Researcher: The target is a FimD/PapC C-terminal domain-containing protein from Gammaproteobacteria, possibly a single domain of it: MKFETDQRRPFQLRAQRADGAPLPFGAEVKDENDRSVGFVGQASVLYLRAEQPPTALTVQLRDGRCHIAKPTLALDASPGVCR

The starting binder is a nanobody: QVQLQESGGGLVQAGGSLRLSCAASGSISSYIFVGWYRQAPGKEREFVAGIFFGRYPDYADSVKGRFTISRDNAKNTVYLQMNSLKPEDTAVYYCAVLSGSSFISLGDISGKGSYWGQGTQVTVSS

Predicted starting complex, target first:
């Protein structure tokens, strides 16, 4: 029997754009080293998986990107603001 | 390359239940997202339910509490249990998976490592 070993840790947070609008569902999220770490889910919840807690996030948008500095990686915290 | 085949659709009265299945030709455990989408006549395809990173089920608000997504990795199959069905749930339901990390939107998963089934019709009569 083979077991898959997953060394990446799960993180989740709520986030929004600077004007308060939700981030687009399915947008890719990268960490401070430009590594893909997750996606935007429903209600602008970010579902992330990374070996270490990301210290910054970049959300890939159709016409660019926005950044979340020093995110609090918890669902019950205030939403991260993506600028 | 993964091929997906949905089944389990049909006609059901409001308040009833259906269980959709999505059989995959390849390993389901290797993809970062598996989900169900639906498209009603004259409407755009919309997200219904999905499992992120094999661990995190998420649901559209309109189906929360009524639908449950699950998977069986040994059978390479994803399920959507649909309870308390309503006429507005009438749609063609599509299974989709994503194995890669380089794409911009799960709402428009096309290109890099995305795969779709051909759909199964669900009709809920009042």
């Amino acid at each position: 029997m083979k077991f898959e070993t997953d060394q990446r840790r799960p993180f989740q947070l709520r986030a929004q754009r600077a004007d308060g609008a939700p981030l687009p569902f399915g947008a890719e999220v990268k960490d401070e080293n430009d590594r893909s770490v997750g996606f935007v889910g429903q209600a602008s919840v970010l579902y992330l998986r990374a070996e270490q807690p990301p210290t910054a996030l970049t959300v890939q948008l159709r016409d660019g990107r926005c950044h979340i500095a020093k995110p609090t990686l918890a669902l019950d915290a205030s939403p991260g603001v993506c600028r | 390359q993964v091929q997906l085949q949905e089944s389990g659709g049909g006609l059901v009265q409001a308040g009833g239940s259906l269980r959709l299945s999505c059989a995959a030709s390849g390993s389901i455990s290797s993809y970062i997202f598996v989900g169900w989408y639906r498209q009603a006549p004259g409407k755009e395809r919309e997200f219904v339910a999905g499992i992120f990173f094999g661990r995190y089920p998420d649901y559209a608000d309109s189906v929360k509490g009524r639908f449950t997504i699950s998977r069986d990795n040994a059978k390479n199959t994803v399920y959507l249990q649909m309870n308390s069905l309503k006429p507005e749930d009438t749609a063609v339901y599509y299974c989709a998976v994503l194995s890669g990390s380089s794409f911009i939107s799960l709402g428009d998963i096309s290109g890099k490592g995305s795969y779709w089934g051909q759909g199964t019709q669900v009709t809920v009569s009042s």

Numbering is sequential along each chain, with no antibody scheme. How does the binder sit?

Modeller: All structures and effects here are computed, not measured, and rest on how a prediction rates the interface. The binder covers a surface made mostly of strands. In CDR2, Phe52, Phe53 and Tyr56 lie around target Phe39 and Tyr47, while Asp58 hydrogen-bonds to target Gln42 and Tyr47. Binder Ile32, Leu98, Phe103 and Leu106 also gather on Phe39, and framework Phe47 meets target Phe25 and Gln42.

Researcher: The first mutant has histidine in place of both Ser101 and Gly107 in CDR3. The serine grazes target Glu28 and Ser36, the glycine target Phe25 and Gly26. What happens?

Modeller: A predicted loss, so the starting design remains the incumbent, the best so far and the base for each mutant. No reliable pose emerges. Either ring may be too bulky.

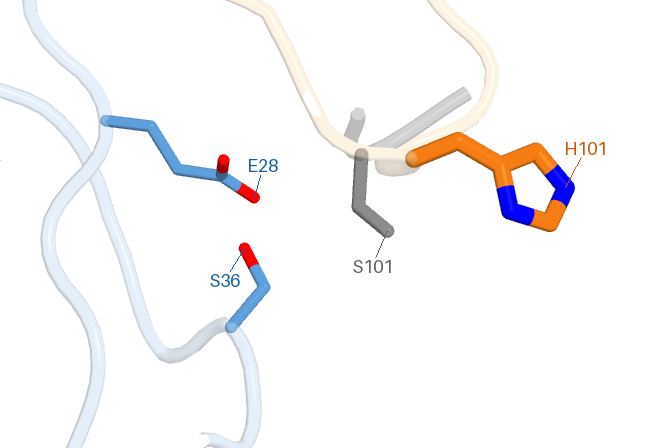
Histidine in place of Ser101 near target Glu28 and Ser36, with the old side chain gray, the new orange and target residues blue. Each close-up shows one of several predicted models, with close polar atoms joined by dashes; the text counts only contacts that most of the models share.

Researcher: What about methionine in place of Leu106? This CDR3 leucine rests against target Phe25, Gly26 and Phe39, and its backbone hydrogen-bonds to that of Gly26.

Modeller: That gives a predicted loss, with the binder's placement uncertain. Methionine is also hydrophobic, so leucine's branched shape probably matters.

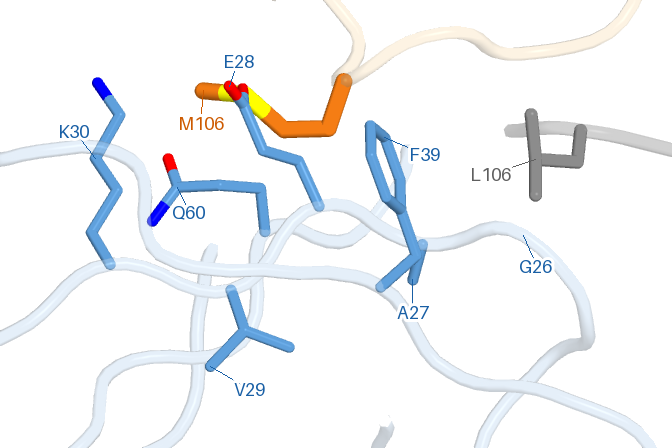
Methionine in place of Leu106, overlaid on the earlier pose, near target Gly26 and Phe39.

Researcher: And serine in place of Leu106, at those same contacts?

Modeller: Again a predicted loss, without a dependable pose. Serine could still make the backbone bond, but is likely too small and polar to cover the target's rings.

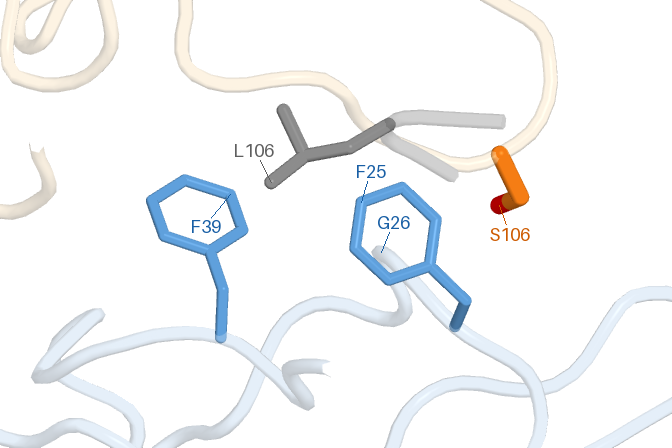
Serine in place of Leu106, overlaid on the earlier pose, near target Phe25, Gly26 and Phe39.

Researcher: In CDR2, what does glycine in place of Tyr56 do? The tyrosine lies against target Pro10, Gln12 and Tyr47.

Modeller: It brings a predicted loss. The new contacts are unresolved, but removing the ring presumably uncovers that patch and loosens the loop.

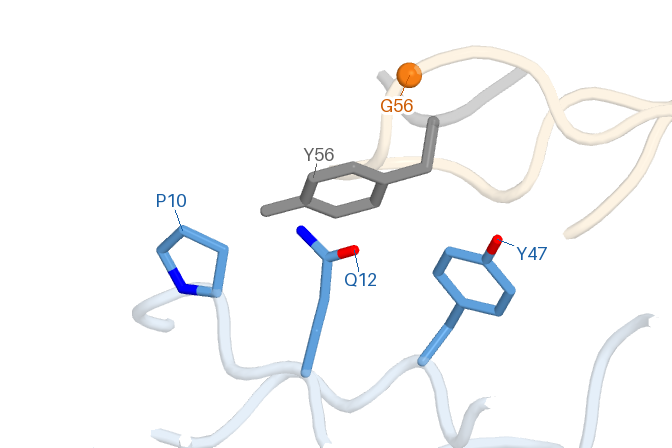
Glycine in place of Tyr56, overlaid on the earlier pose, near target Pro10, Gln12 and Tyr47.

Researcher: Take isoleucine in place of Tyr56 on that patch, with arginine in place of Gly107 beside target Phe25 and Gly26.

Modeller: The pair yields a predicted loss and no settled pose. Isoleucine may substitute poorly for a flat ring, or arginine may be repelled by nearby target Arg62.

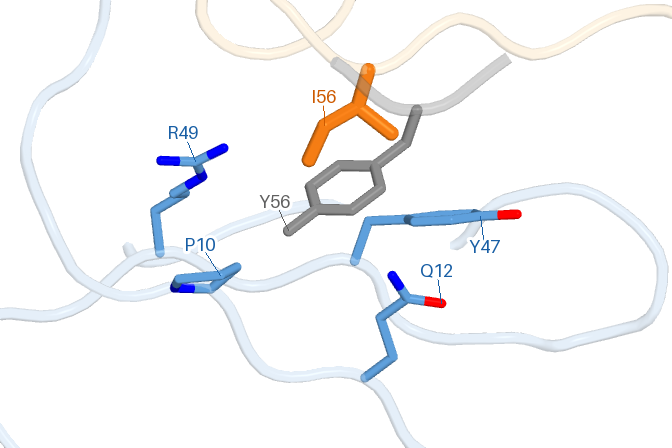
Isoleucine in place of Tyr56 near target Pro10, Gln12, Tyr47 and Arg49.

Researcher: Next come alanine in place of Ser29 in CDR1 and, in CDR3, asparagine in place of Ser102 and isoleucine in place of Ser105. The first two serines brush target Glu4 and Glu28 respectively, and Ser105 hydrogen-bonds to the target's Phe25 backbone.

Modeller: The result is a predicted loss, and the binder cannot be placed reliably. Isoleucine lacks serine's hydrogen-bonding hydroxyl, a plausible cause, though no replacement is isolated.

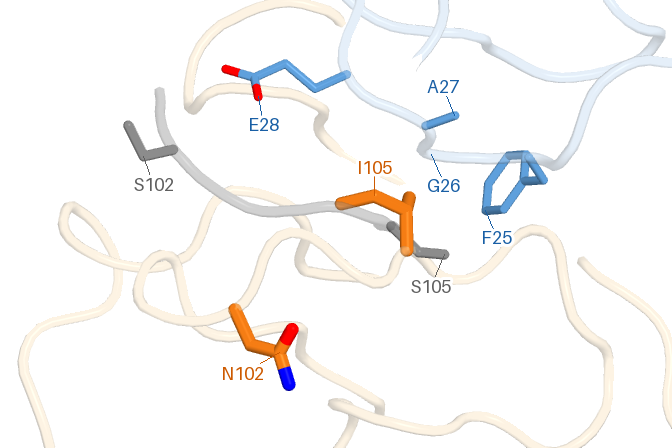
Isoleucine in place of Ser105 and asparagine in place of Ser102, near target Phe25 through Glu28.

Researcher: How about methionine in place of Phe53, tyrosine in place of Ser101 and proline in place of Ser102? Phe53 contacts target Gly38, Phe39, Leu48 and Arg49, while both serines skim target Glu28.

Modeller: A predicted loss, with no trustworthy geometry. Removing a well-surrounded ring could be costly, as could constraining CDR3 with proline.

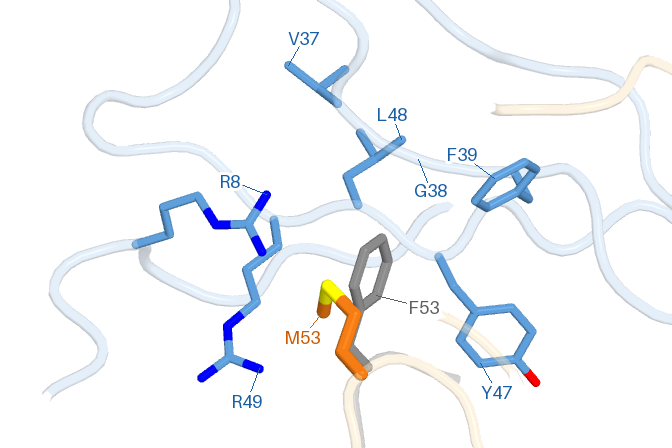
Methionine in place of Phe53, overlaid on the earlier pose, near target Gly38, Phe39, Leu48 and Arg49.

Researcher: What of tyrosine in place of Phe52, which touches target Phe25, Phe39 and Tyr47 from CDR2?

Modeller: A predicted gain makes this the incumbent. The ring keeps target Phe39 and Tyr47 and trades Phe25 for Gly41. Binder Tyr31 picks up target Met1, while binder Asp58 loses its hydrogen bond to Tyr47. The hydroxyl shows no bond of its own, so it may help by reseating the ring.

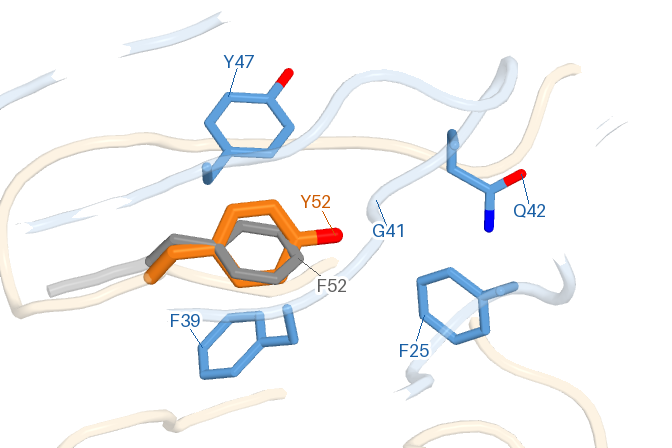
Tyrosine in place of Phe52 near target Phe25, Phe39, Gly41 and Tyr47.

Researcher: Now put phenylalanine in place of that Tyr52, with aspartate in place of Ser30 in CDR1 and arginine in place of Asp108 in CDR3. Neither Ser30 nor Asp108 has a steady target contact.

Modeller: The predicted loss is large and the pose uncertain. Undoing the tyrosine probably contributes, but the size suggests the charge changes also hurt.

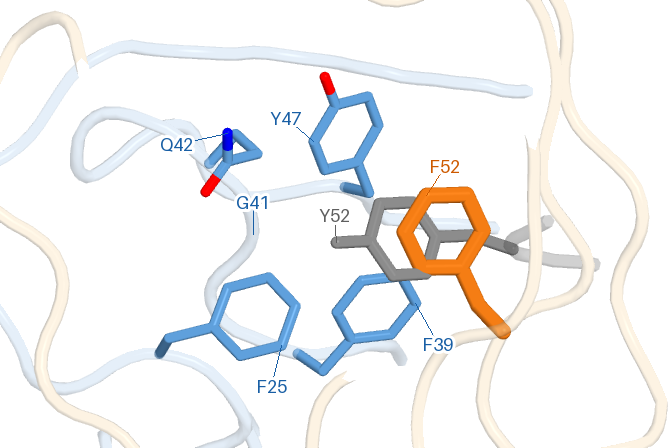
Phenylalanine in place of Tyr52 near target Phe39, Gly41 and Tyr47.

Researcher: Consider glutamate in place of Arg55, aspartate in place of Ser105 and threonine in place of Gly107. Arg55, in CDR2, sits near target Arg49. Ser105 bonds to the backbone of target Phe25, a residue Gly107 grazes.

Modeller: Together they give a predicted gain, and all are kept. Glu55 forms a salt bridge with target Arg49, and Asp105 with target Arg62. Thr107 rests on Phe25 and hydrogen-bonds to Arg62, while binder Leu98 regains contact with target Phe39. Turning repulsion into attraction likely helps, though the credit cannot be divided.

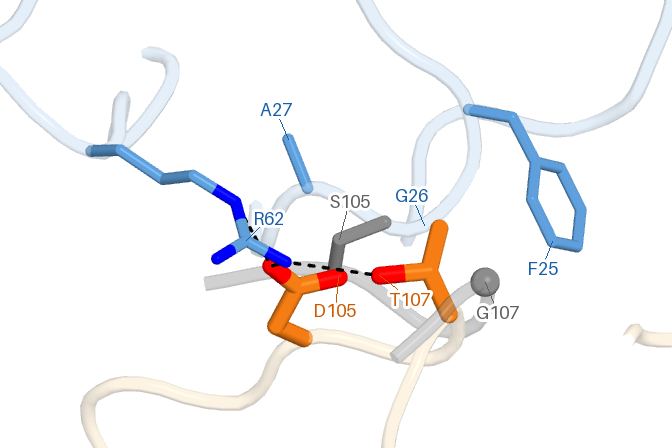
Aspartate in place of Ser105 and threonine in place of Gly107, near target Phe25 and Arg62.

Researcher: And leucine in place of Tyr52, which currently lies against target Gly41 and Tyr47?

Modeller: A large predicted loss follows, with no convincing pose. Since phenylalanine is tolerated and tyrosine preferred, this site seems to need a flat aromatic ring.

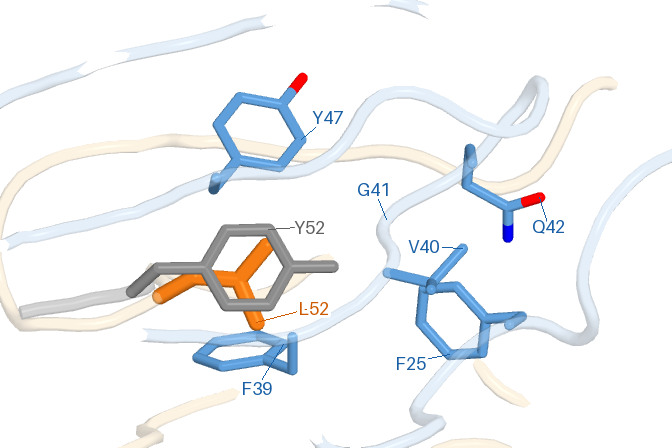
Leucine in place of Tyr52 near target Phe39, Gly41 and Tyr47.

Researcher: What about leucine in place of Ile104 in CDR3, whose backbone hydrogen-bonds to that of target Glu28?

Modeller: That is a predicted loss. Leu104 only brushes target Gly26, Ala27 and Glu28, without the backbone bond. Binder Leu98 loses target Phe39, and Thr107 its bond to target Arg62. Moving the side chain's branch point may disturb the loop's shape.

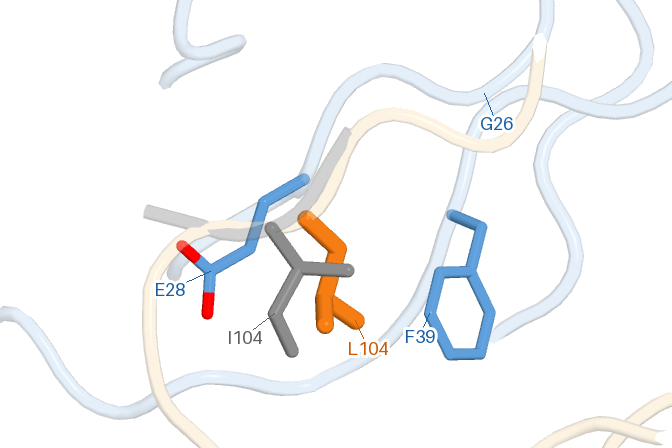
Leucine in place of Ile104 near target Gly26, Glu28 and Phe39.

Researcher: How does aspartate in place of Ser101 fare? That serine now has no consistent target contact.

Modeller: It produces a predicted gain and joins the incumbent. Asp101 has no steady partner either, though binder Phe53 adds target Tyr47 and binder Tyr56 regains target Gln12. The aspartate's own contacts do not explain the result.

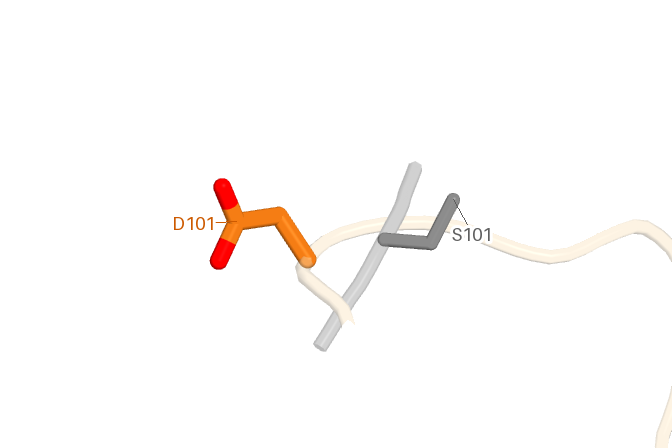
Aspartate in place of Ser101, with no target residue close enough to draw.

Researcher: And proline in place of Phe103, the CDR3 ring against target Ala27, Glu28 and Phe39?

Modeller: Here there is a predicted loss. Proline only skims Glu28 and Phe39. The pose shifts, bringing binder Ala24 and Asn76 to target Met1, and binder Val34 to target Phe3. Those contacts apparently cannot make up for the ring.

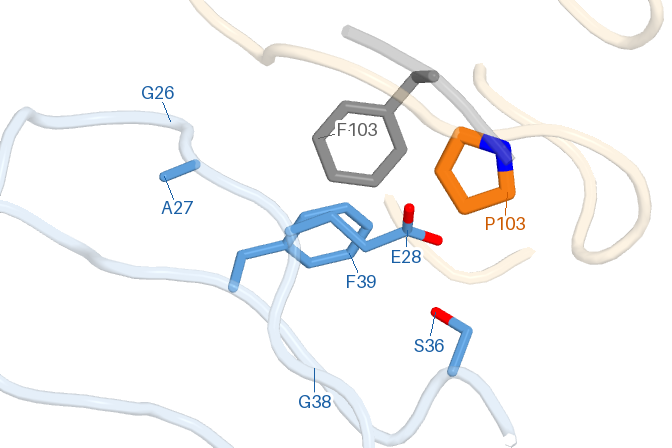
Proline in place of Phe103 near target Ala27, Glu28 and Phe39.

Researcher: Another mutant has serine in place of both Asp58 and Leu106, and arginine in place of Asp101. Asp58 bonds to the target's Gln42 backbone, Leu106 still covers target Phe25, Gly26 and Phe39, and Asp101 has no steady partner.

Modeller: It shows a large predicted loss, with its placement unresolved. Serine at 106 is already unfavorable alone, and removing two acidic side chains may add to the cost.

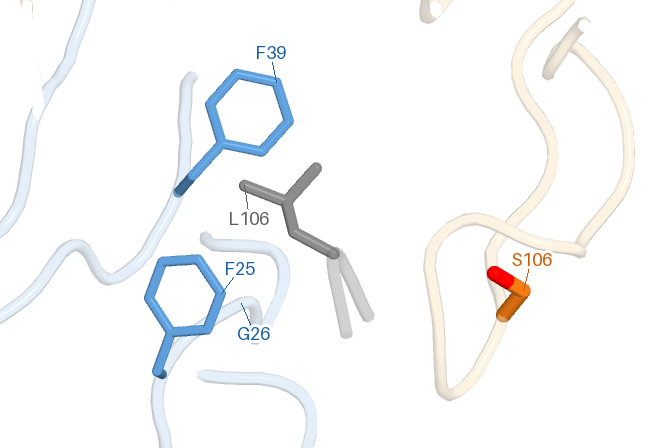
Serine in place of Leu106, overlaid on the earlier pose, beside target Phe25, Gly26 and Phe39.

Researcher: Take tryptophan in place of Ser29, methionine in place of Tyr31 and arginine in place of Phe53. Both CDR1 residues graze target Phe3, while Phe53 meets target Gly38, Phe39, Tyr47, Leu48 and Arg49.

Modeller: This predicted loss is also large, and no clear pose emerges. Arginine would bring positive charge beside Arg49 while removing a ring, though the CDR1 replacements may share the blame.

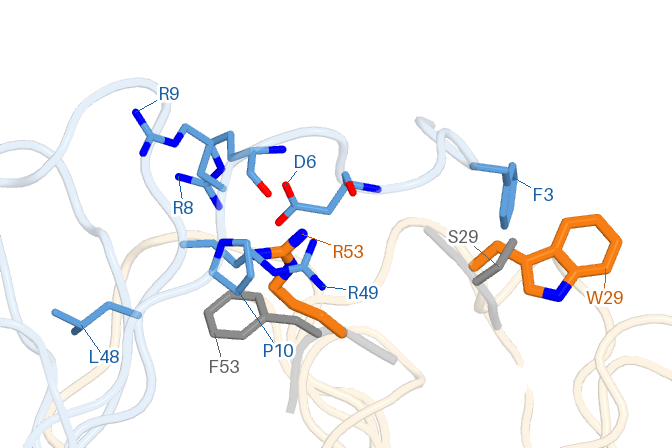
Arginine in place of Phe53 and tryptophan in place of Ser29, overlaid on the earlier pose, near target Phe3, Arg8 and Arg49.

Researcher: What about phenylalanine in place of Tyr31 and threonine in place of Ile104? The old residues lightly touch target Phe3 and Glu28 respectively.

Modeller: A large predicted gain, and both are kept. Phe31 has no steady contact, and Thr104 just brushes target Gly26, Glu28 and Phe39. Elsewhere, binder Asp101 gains a salt bridge with target Arg8, and Phe103 reaches target Ser36 and Val37. Binder Tyr52 loses target Gly41, and Asp105 its bridge to target Arg62. Threonine branches close to the backbone, like isoleucine and unlike leucine, so it may support the loop while letting it resettle. Neither replacement can be credited alone.

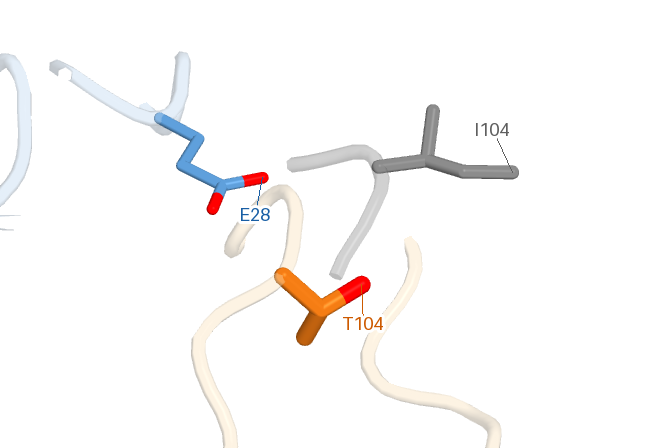
Threonine in place of Ile104 near target Glu28, with the old binder overlaid on the new pose.

Researcher: Which design is best overall?

Modeller: This incumbent, with a confidently modelled interface and a large predicted gain over the start: QVQLQESGGGLVQAGGSLRLSCAASGSISSFIFVGWYRQAPGKEREFVAGIYFGEYPDYADSVKGRFTISRDNAKNTVYLQMNSLKPEDTAVYYCAVLSGDSFTDLTDISGKGSYWGQGTQVTVSS

It carries Phe31, Tyr52, Glu55, Asp101, Thr104, Asp105 and Thr107.

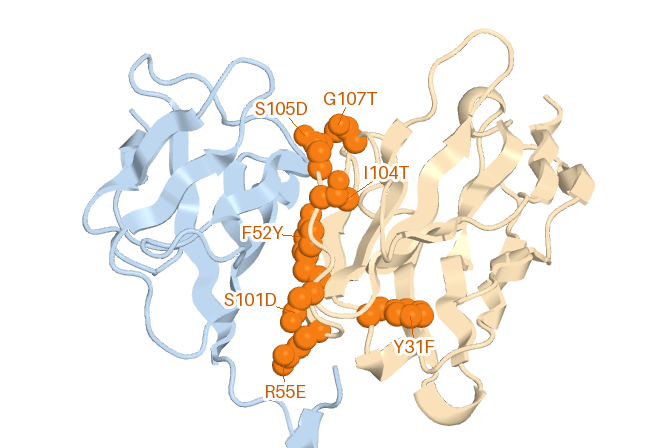
The final complex, with the target pale blue, the binder pale orange and side chains that differ from the start as orange spheres.

Researcher: What does this target want from a binder?

Modeller: The predictions favor aromatic and hydrophobic cover over target Phe25, Phe39 and Tyr47. On the binder, that means tyrosine at 52, rings at 53, 56 and 103, and leucine at 106, supported by Ile32, Phe33, Phe47 and Leu98. Binder Asp58 and Leu106 add hydrogen bonds to the target's backbone.

Around that core, they favor acidic side chains at 55 and 101, facing target Arg49 and Arg8. Threonines at 104 and 107 also fit, though these and Glu55 appear only in combined mutants. They disfavor removing the core rings or exchanging Leu106 for methionine or serine, and probably also adding positive charge near the target's arginines.